The target is a peptidyl-prolyl cis-trans isomerase.

Target sequence: MAGESGATLALGAALIAGAAALAQGPADGPPDRSQDMAWVSAQQTALAARASQPGWRQLDGGVLIRRTAGDGSGARPRVEDVVTVHYTGSFVDGGVFDSSEGGEPATFPLARLIPAWKTAIPQMGVGDTIEIATPATAAYGMKGKGPIPGGATLLFTVRLIDIGERPD

Starting minibinder sequence: SQEEDERRFEELFERFTDILPYPSRDFSEEDLAELQRLLARGMARRNVSPRMRRLYRQAAAMLFMVDDDALERMLRRNQ

Predicted starting complex, target first:
């Protein structure tokens, strides 16, 4: 809220707690976990552990990805495309903060999304599933957003269903 | 009324989705604030149609996943 005015910015049948929390209006802001040193350490440990495992690759911004289904042969989105996905986002402890599963797929204009998705999703072909592990700097930063504390490492599973045409 | 809120929400959300791929002068910070207020009211209502529930959830997901710094820069340029 300070120098950055608090435009905090926000979900079928599935839980979309993070997005819904964003839409609820004013709150105390994202949780502050910066003094919980075990939690802070766990954020870095989750990235390091994955970086050393087979199948994980590092992209720009420290974003890690691993393909878990598909072979990359389908059409690949460009950053200016609209994409349709099913996804689940979770914290390193396993808690889910957002998911499209159990409901309609979500459609997003990729160019405007958090950097982790802009970097990772163009690596997918239609029909692929990837896992993403991202540092906060490629997601919601040290400020956080909604239920996401500042400094959080985030995990996503993303299945690319379709690529929409770029609007005229 | 709920009907008026839903109509206004749909109008603003359509305009919001139009600017995300291609910035335009057609959406202001005040419009964004109104969209967010209508979204919050709609998400709080228990008895909305399945179609409106999907639209509210889509808007909430989109606003959550959008990079706030990029959105803020885009809106400043368009004002």
């Amino acid at each position: 809220m300070a120098g950055e005015s608090g435009a905090t910015l926000a979900l079928g049948a599935a839980l979309i707690a993070g997005a819904a929390a964003l839409a609820q209006g004013p709150a105390d802001g994202p949780p502050d976990r910066s003094q919980d040193m075990a939690w802070v350490s766990a954020q870095q440990t989750a990235l390091a552990a994955r970086a050393s495992q087979p199948g994980w690759r590092q992209l720009d911004g420290g974003v890690l990805i691993r393909r878990t289904a598909g072979d990359g042969s389908g059409a690949r989105p460009r950053v200016e495309d609209v994409v349709t996905v099913h996804y689940t986002g979770s914290f390193v402890d396993g808690g889910v903060f957002d998911s499209s599963e159990g409901g309609e797929p979500a459609t997003f204009p990729l160019a405007r999304l958090i950097p982790a998705w802009k970097t990772a999703i163009p690596q997918m072909g239609v029909g692929d599933t990837i896992e993403i592990a991202t540092p906060a700097t490629a997601a919601y930063g040290m400020k956080g957003k909604g239920p996401i504390p500042g400094g959080a490492t985030l995990l996503f599973t993303v299945r690319l269903i379709d690529i929409g045409e770029r609007p005229d | 009324s709920q009907e008026e809120d839903e109509r206004r929400f749909e109008e603003l959300f359509e305009r919001f989705t139009d600017i995300l791929p291609y910035p335009s002068r057609d959406f202001s910070e005040e419009d964004l604030a109104e969209l967010q207020r209508l979204l919050a009211r709609g998400m709080a209502r228990r008895n909305v149609s399945p179609r409106m529930r999907r639209l509210y959830r889509q808007a909430a997901a989109m606003l959550f996943m959008v990079d706030d710094d990029a959105l803020e820069r885009m809106l400043r340029r368009n004002q």

Every structure and outcome described here is computed, and none comes from a binding experiment.

## Mutant 1: position 53

Changing arginine 53 to glutamine, in the binder's third helix, is predicted to be neutral. Arg53 only grazes the target's Leu11, and Gln53 finds no lasting partner, so the positive charge seems to contribute little. The starting design remains the running best.

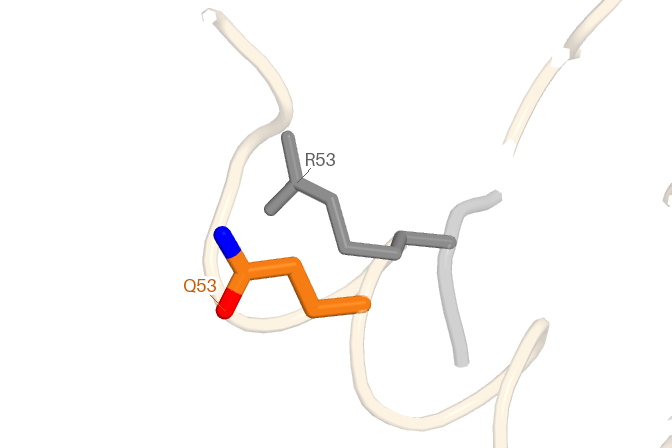
Arginine 53 to glutamine, with no target residue near enough to draw; close-ups show the old side chain in gray, the new one in orange and target residues in blue. Throughout, dashed lines are the polar contacts of just the one model drawn; a bond that most other predictions lack is treated as absent in the text.

## Mutant 2: position 40

Substituting alanine 40 to arginine in the second helix leaves predicted affinity about level, and the change is not kept. Ala40 rests against the target's Ala23 and Gln24, whereas the long, charged Arg40 makes no stable contact. That small patch of packing appears dispensable.

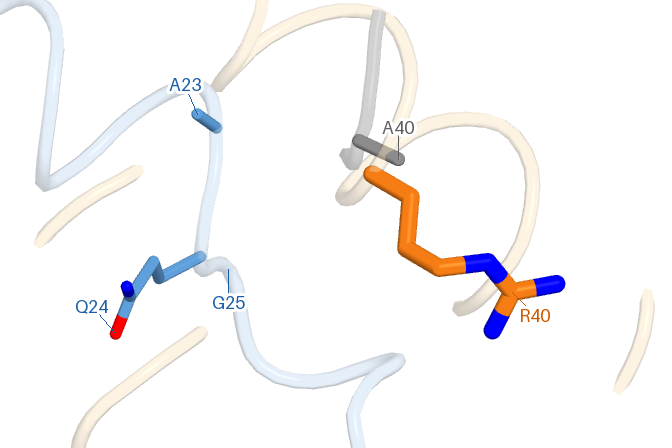
Alanine 40 to arginine, beside target residues Ala23, Gln24 and Gly25.

## Mutant 3: position 64

Near the end of the third helix, phenylalanine 64 to leucine is predicted to improve binding. Phe64 sits among the target's Leu22, Phe97, Tyr140, Lys145 and Ile148. Leu64 gives up Ile148, picks up Asp98 and keeps the rest, including the backbone hydrogen bonds to Tyr140 and Lys145. Elsewhere, binder Met74 settles against target Arg112, while binder Met65 loses touch with target Tyr87 and Leu113.

A smaller, more pliable hydrophobic side chain may fit this largely nonpolar pocket more comfortably than a rigid ring. The mutant becomes the running best.

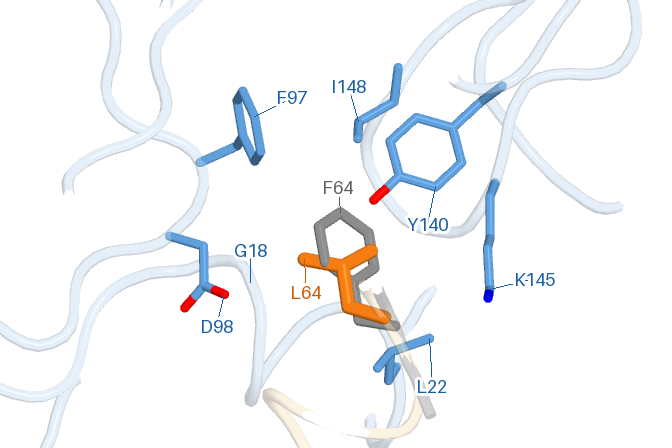
Phenylalanine 64 to leucine, among target residues including Leu22, Phe97, Asp98, Tyr140, Lys145 and Ile148.

## Mutant 4: position 61

The modelled interface neither improves nor deteriorates with alanine 61 to aspartate, also in the third helix. Both side chains lie against the target's Phe108, but Asp61 brings a negative charge close to the target's Asp98. Like charges repel, yet any cost here seems too small to show. Ala61 stays.

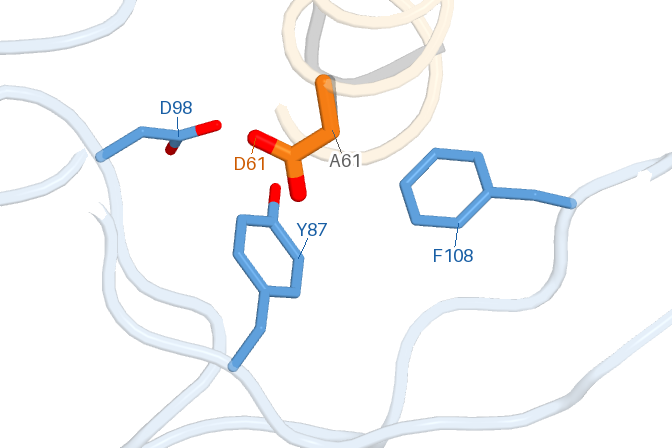
Alanine 61 to aspartate, with target residues Tyr87, Asp98 and Phe108.

## Mutant 5: position 58

Glutamine 58 to glutamate, a turn earlier in the same helix, is predicted to be neutral and is set aside. Gln58 brushes the target's Glu104, while Glu58 has no persistent contact, as might be expected of an acid near another acid. Binder Arg54 also parts from target Glu104, and binder Ala61 from target Phe108, at no evident cost.

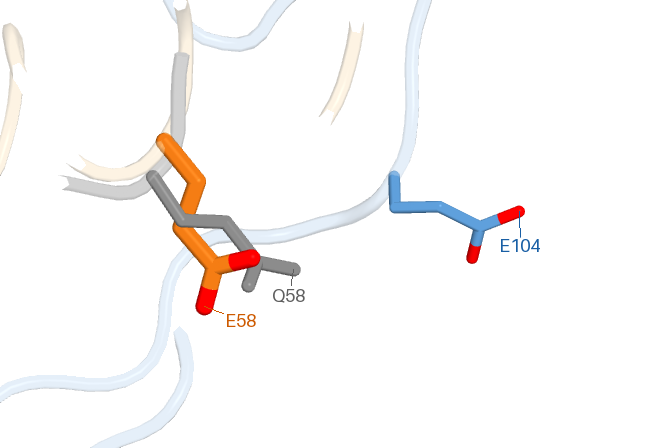
Glutamine 58 to glutamate, near target residue Glu104.

## Mutant 6: position 22

In the loop after the first helix, tyrosine 22 to alanine makes little difference to predicted binding. Tyr22 only skims Arg166 and Asp168 at the end of the target chain, and Ala22 engages neither. The ring probably supplies little grip here. The running best is unchanged.

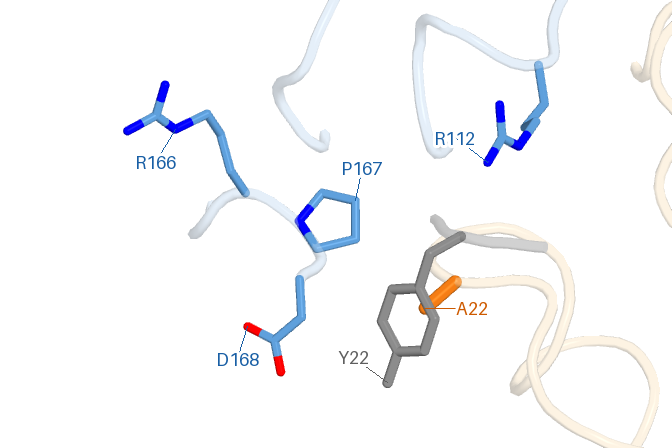
Tyrosine 22 to alanine, with target residues Arg112, Arg166, Pro167 and Asp168.

## Mutant 7: position 60

Predicted affinity holds steady when the third helix takes alanine 60 to valine. Either residue leans on the target's Ala19, so the added bulk reaches no new partner. Binder Met62 gains contact with target Pro109, while binder Ala40 loses target Ala23. The substitution is not carried forward.

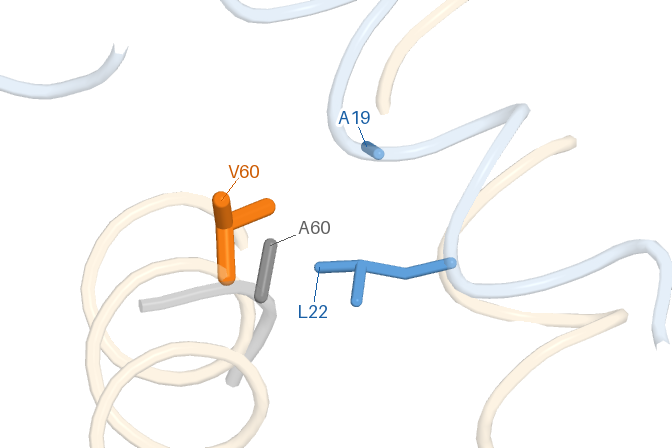
Alanine 60 to valine, next to target residues Ala19 and Leu22.

## Mutant 8: positions 22 and 65

Together, tyrosine 22 to tryptophan and methionine 65 to valine are predicted to destabilize the complex severely. The mutant has no reliable binding arrangement, so its contacts cannot be interpreted, and both substitutions are discarded.

In the running best, Tyr22 is peripheral. Met65, at the tip of the third helix, nestles among the target's Phe108, Ile114, Trp117 and Phe156, and its backbone hydrogen-bonds to that of Ile114. A short, branched valine may fail to fill a pocket suited to long, flexible methionine. However, neither substitution is tested alone, and tolerance of alanine at position 22 does not guarantee room for tryptophan.

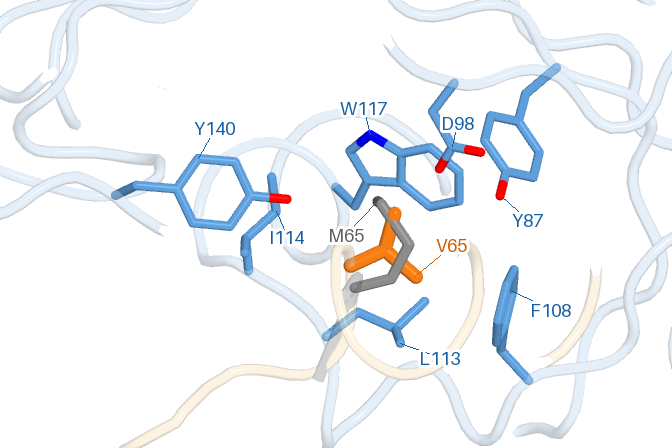
Methionine 65 to valine, among target residues including Tyr87, Phe108, Leu113, Ile114 and Trp117.

## Mutant 9: positions 43 and 70

Combining methionine 43 to glutamate, in the second helix, with alanine 70 to glutamine, in the fourth, is predicted to stabilize the complex. Glu43 lies against the target's Ala19 just as Met43 does. Ala70 has no regular partner, but Gln70 hydrogen-bonds to the backbone of target Ala111 and both packs against and hydrogen-bonds to target Arg112. Binder Met62 also gains target Pro109, while binder Ala60 loses target Ala19.

Glutamine's reach and polar amide offer a plausible explanation, although the benefit cannot be assigned to either substitution alone. Both enter the running best.

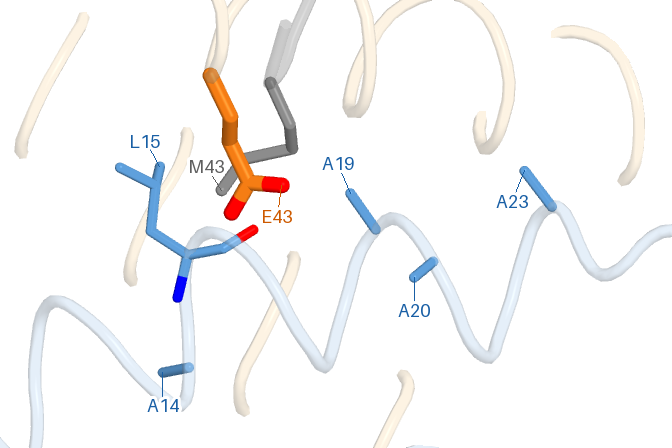
Methionine 43 to glutamate, facing target residues including Leu15, Ala19, Ala20 and Ala23.

## Mutant 10: position 68

With aspartate 68 to valine, at the start of the fourth helix, predicted affinity falls sharply. Asp68 packs against the target's Lys145 and forms a salt bridge with it, whereas Val68 scarcely reaches it. The disturbance spreads: binder Gln70 loses its hydrogen bonds to target Ala111 and Arg112, and binder Met62 leaves target Pro109, though the backbone of binder Pro21 gains a hydrogen bond to Arg112.

The broken salt bridge need not be the main cause. Valine, branched next to the backbone, may sit poorly in the first turn of this helix and unsettle its neighbours. Asp68 is retained.

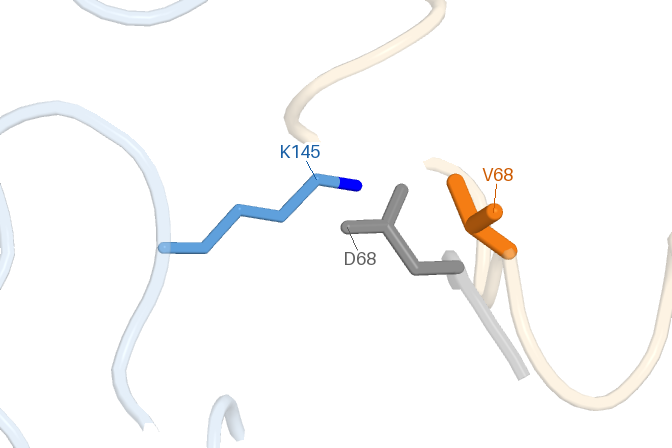
Aspartate 68 to valine, beside target residue Lys145.

## Mutant 11: position 64

Leucine 64 to glutamate is predicted to impair binding. Glu64 preserves the backbone hydrogen bonds to the target's Tyr140 and Lys145 but no longer packs against those residues. It still touches target Phe97 and Asp98, now placing a carboxylate beside an aromatic ring and another negative charge. Lost packing and repulsion probably both count, consistent with a pocket that prefers a hydrophobic occupant. The running best keeps Leu64.

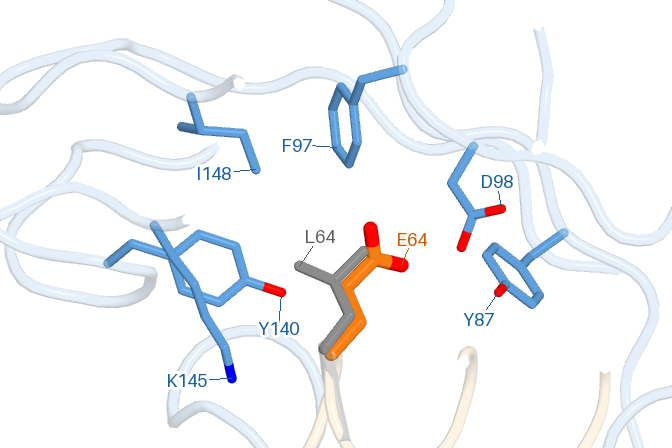
Leucine 64 to glutamate, among target residues including Phe97, Asp98, Tyr140 and Lys145.

## Mutant 12: position 21

The modelled interface improves with proline 21 to valine, at the end of the first helix. Pro21 makes only glancing contact with the target's Arg112, while Val21 packs against the target's Pro167. This nonpolar contact may secure the edge of the interface, and removing proline's ring may also let the backbone settle more easily. Val21 joins the running best.

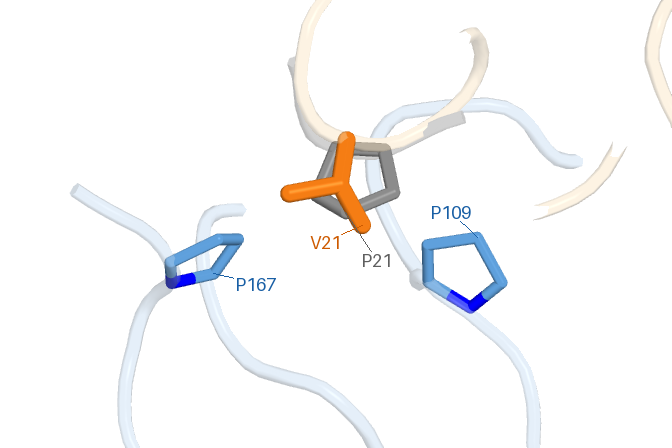
Proline 21 to valine, with target residues Pro109 and Pro167.

## Mutant 13: positions 14 and 68

Pairing glutamate 14 to aspartate with aspartate 68 to proline is predicted to be neutral, and neither is adopted. Position 14, in the first helix, has no consistent target contact in either form. Pro68 gives up the salt bridge to the target's Lys145 and rests on the target's Tyr140 instead, while binder Leu64 stops packing against Lys145. Proline often suits the first turn of a helix, and its contact with the aromatic ring may offset these losses.

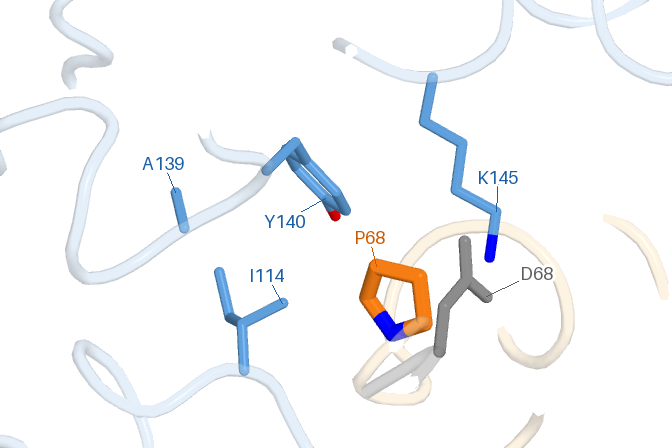
Aspartate 68 to proline, with target residues Ile114, Ala139, Tyr140 and Lys145.

## Mutant 14: positions 17 and 68

Predicted binding is essentially unchanged by threonine 17 to valine together with aspartate 68 to proline. In the first helix, neither Thr17 nor Val17 holds on to the target. Pro68 again trades target Lys145 for Tyr140. This time the binder shifts on the target: its Met62 comes away from target Phe108, and its Leu64 no longer packs against target Tyr140 or Lys145. The contacts do not explain why these losses cost so little. The running best stands.

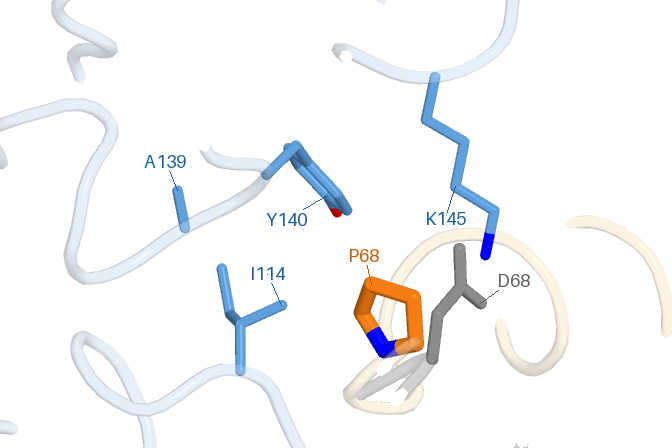
Aspartate 68 to proline, shown near target residues Ile114, Ala139, Tyr140 and Lys145.

## Mutant 15: position 61

Alanine 61 to valine is predicted to be deleterious, so Ala61 remains. Val61 keeps the contact with the target's Phe108 and adds the target's Tyr87, but the binder moves out of its previous position. Since aspartate is tolerated here in an earlier design, the trouble may be valine's branching so near the backbone, which could wedge the helix against the aromatic rings. An extra hydrophobic contact is not necessarily a better fit.

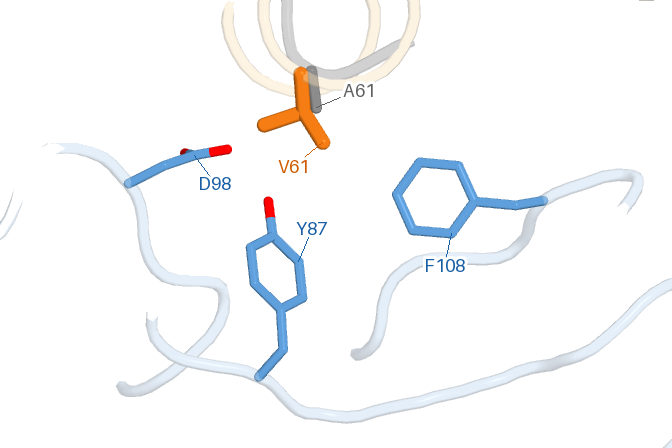
Alanine 61 to valine, with target residues Tyr87, Asp98 and Phe108.

## Mutant 16: position 14

On its own, glutamate 14 to aspartate is predicted to have no appreciable effect and is not kept. The side chain shortens but retains its charge, and neither version engages the target. This agrees with the neutral outcome of mutant 13.

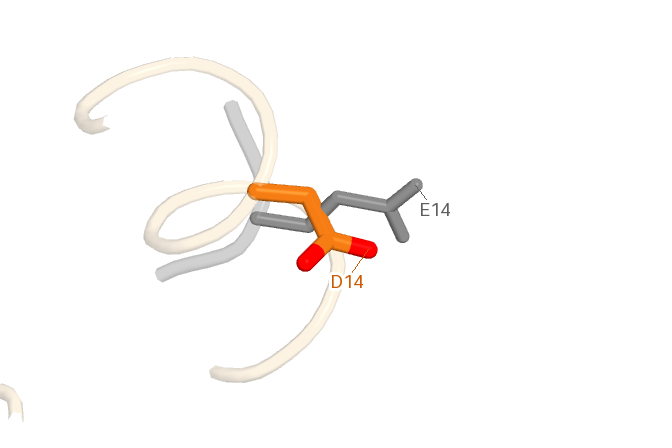
Glutamate 14 to aspartate, with no target residue close enough to be shown.

## Mutant 17: position 68

Aspartate 68 to proline alone leaves predicted affinity about where it is, and Asp68 stays. Pro68 once more packs against target Tyr140 in place of Lys145. Binder Leu64 loses its packing with Lys145 and binder Val66 its backbone hydrogen bond to it, while binder Arg57 gains a hydrogen bond to target Tyr87.

The salt bridge is therefore replaceable in these models. Valine's large penalty may arise because it neither pairs with Lys145 nor packs on Tyr140, and is less suited to starting a helix than aspartate or proline.

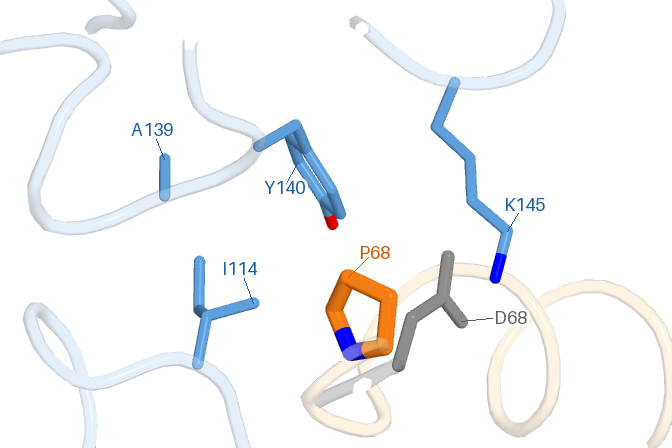
Aspartate 68 to proline, alongside target residues Ile114, Ala139, Tyr140 and Lys145.

## The best design

The best design overall is mutant 12, which carries proline 21 to valine, methionine 43 to glutamate, phenylalanine 64 to leucine and alanine 70 to glutamine. It is predicted to bind far better than the starting design, and its interface is modelled with confidence.

Final sequence: SQEEDERRFEELFERFTDILVYPSRDFSEEDLAELQRLLARGEARRNVSPRMRRLYRQAAAMLLMVDDDQLERMLRRNQ

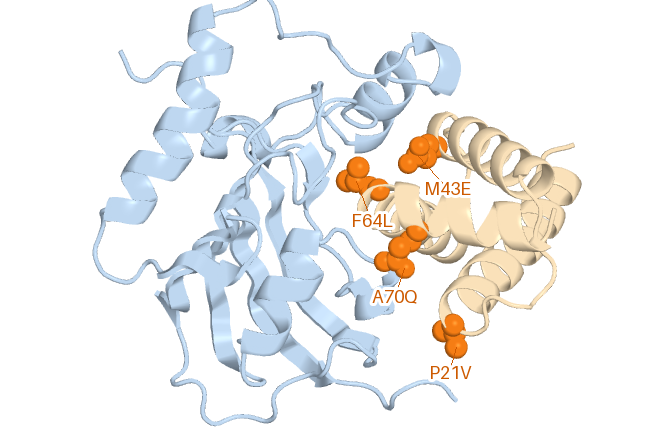
The final complex, with the target in pale blue, the binder in pale orange and the side chains that differ from the start as orange spheres.

## What this target wants

The predictions favor a hydrophobic anchor at the end of the binder's third helix. Position 64, against target Phe97 and Tyr140, does best with leucine, ahead of phenylalanine or glutamate. Met65 occupies the pocket lined by target Phe108, Ile114, Trp117 and Phe156, and is prudent to keep, although it is never varied alone. Binder Ala61 and Met62 cover target Phe108, with alanine preferred to valine at 61.

Polar contacts surround this anchor. The backbone of binder residues 63 to 67 hydrogen-bonds to target Arg112, Ile114, Tyr140 and Lys145, and binder Arg57 forms a salt bridge with target Asp98. Position 68 accepts aspartate facing target Lys145 or proline facing target Tyr140. Glutamine at 70 reaches target Ala111 and Arg112, though its predicted benefit is seen only together with Glu43. At the rim, binder Leu20 lies on target Pro109 and Arg112, and valine at 21 is favored over proline, apparently for its packing on target Pro167.

The predictions argue against glutamate at 64, valine at 61 or 68, and the combination of Trp22 with Val65. The substitutions tried at binder positions 14, 17, 40, 53, 58 and 60 offer little either way.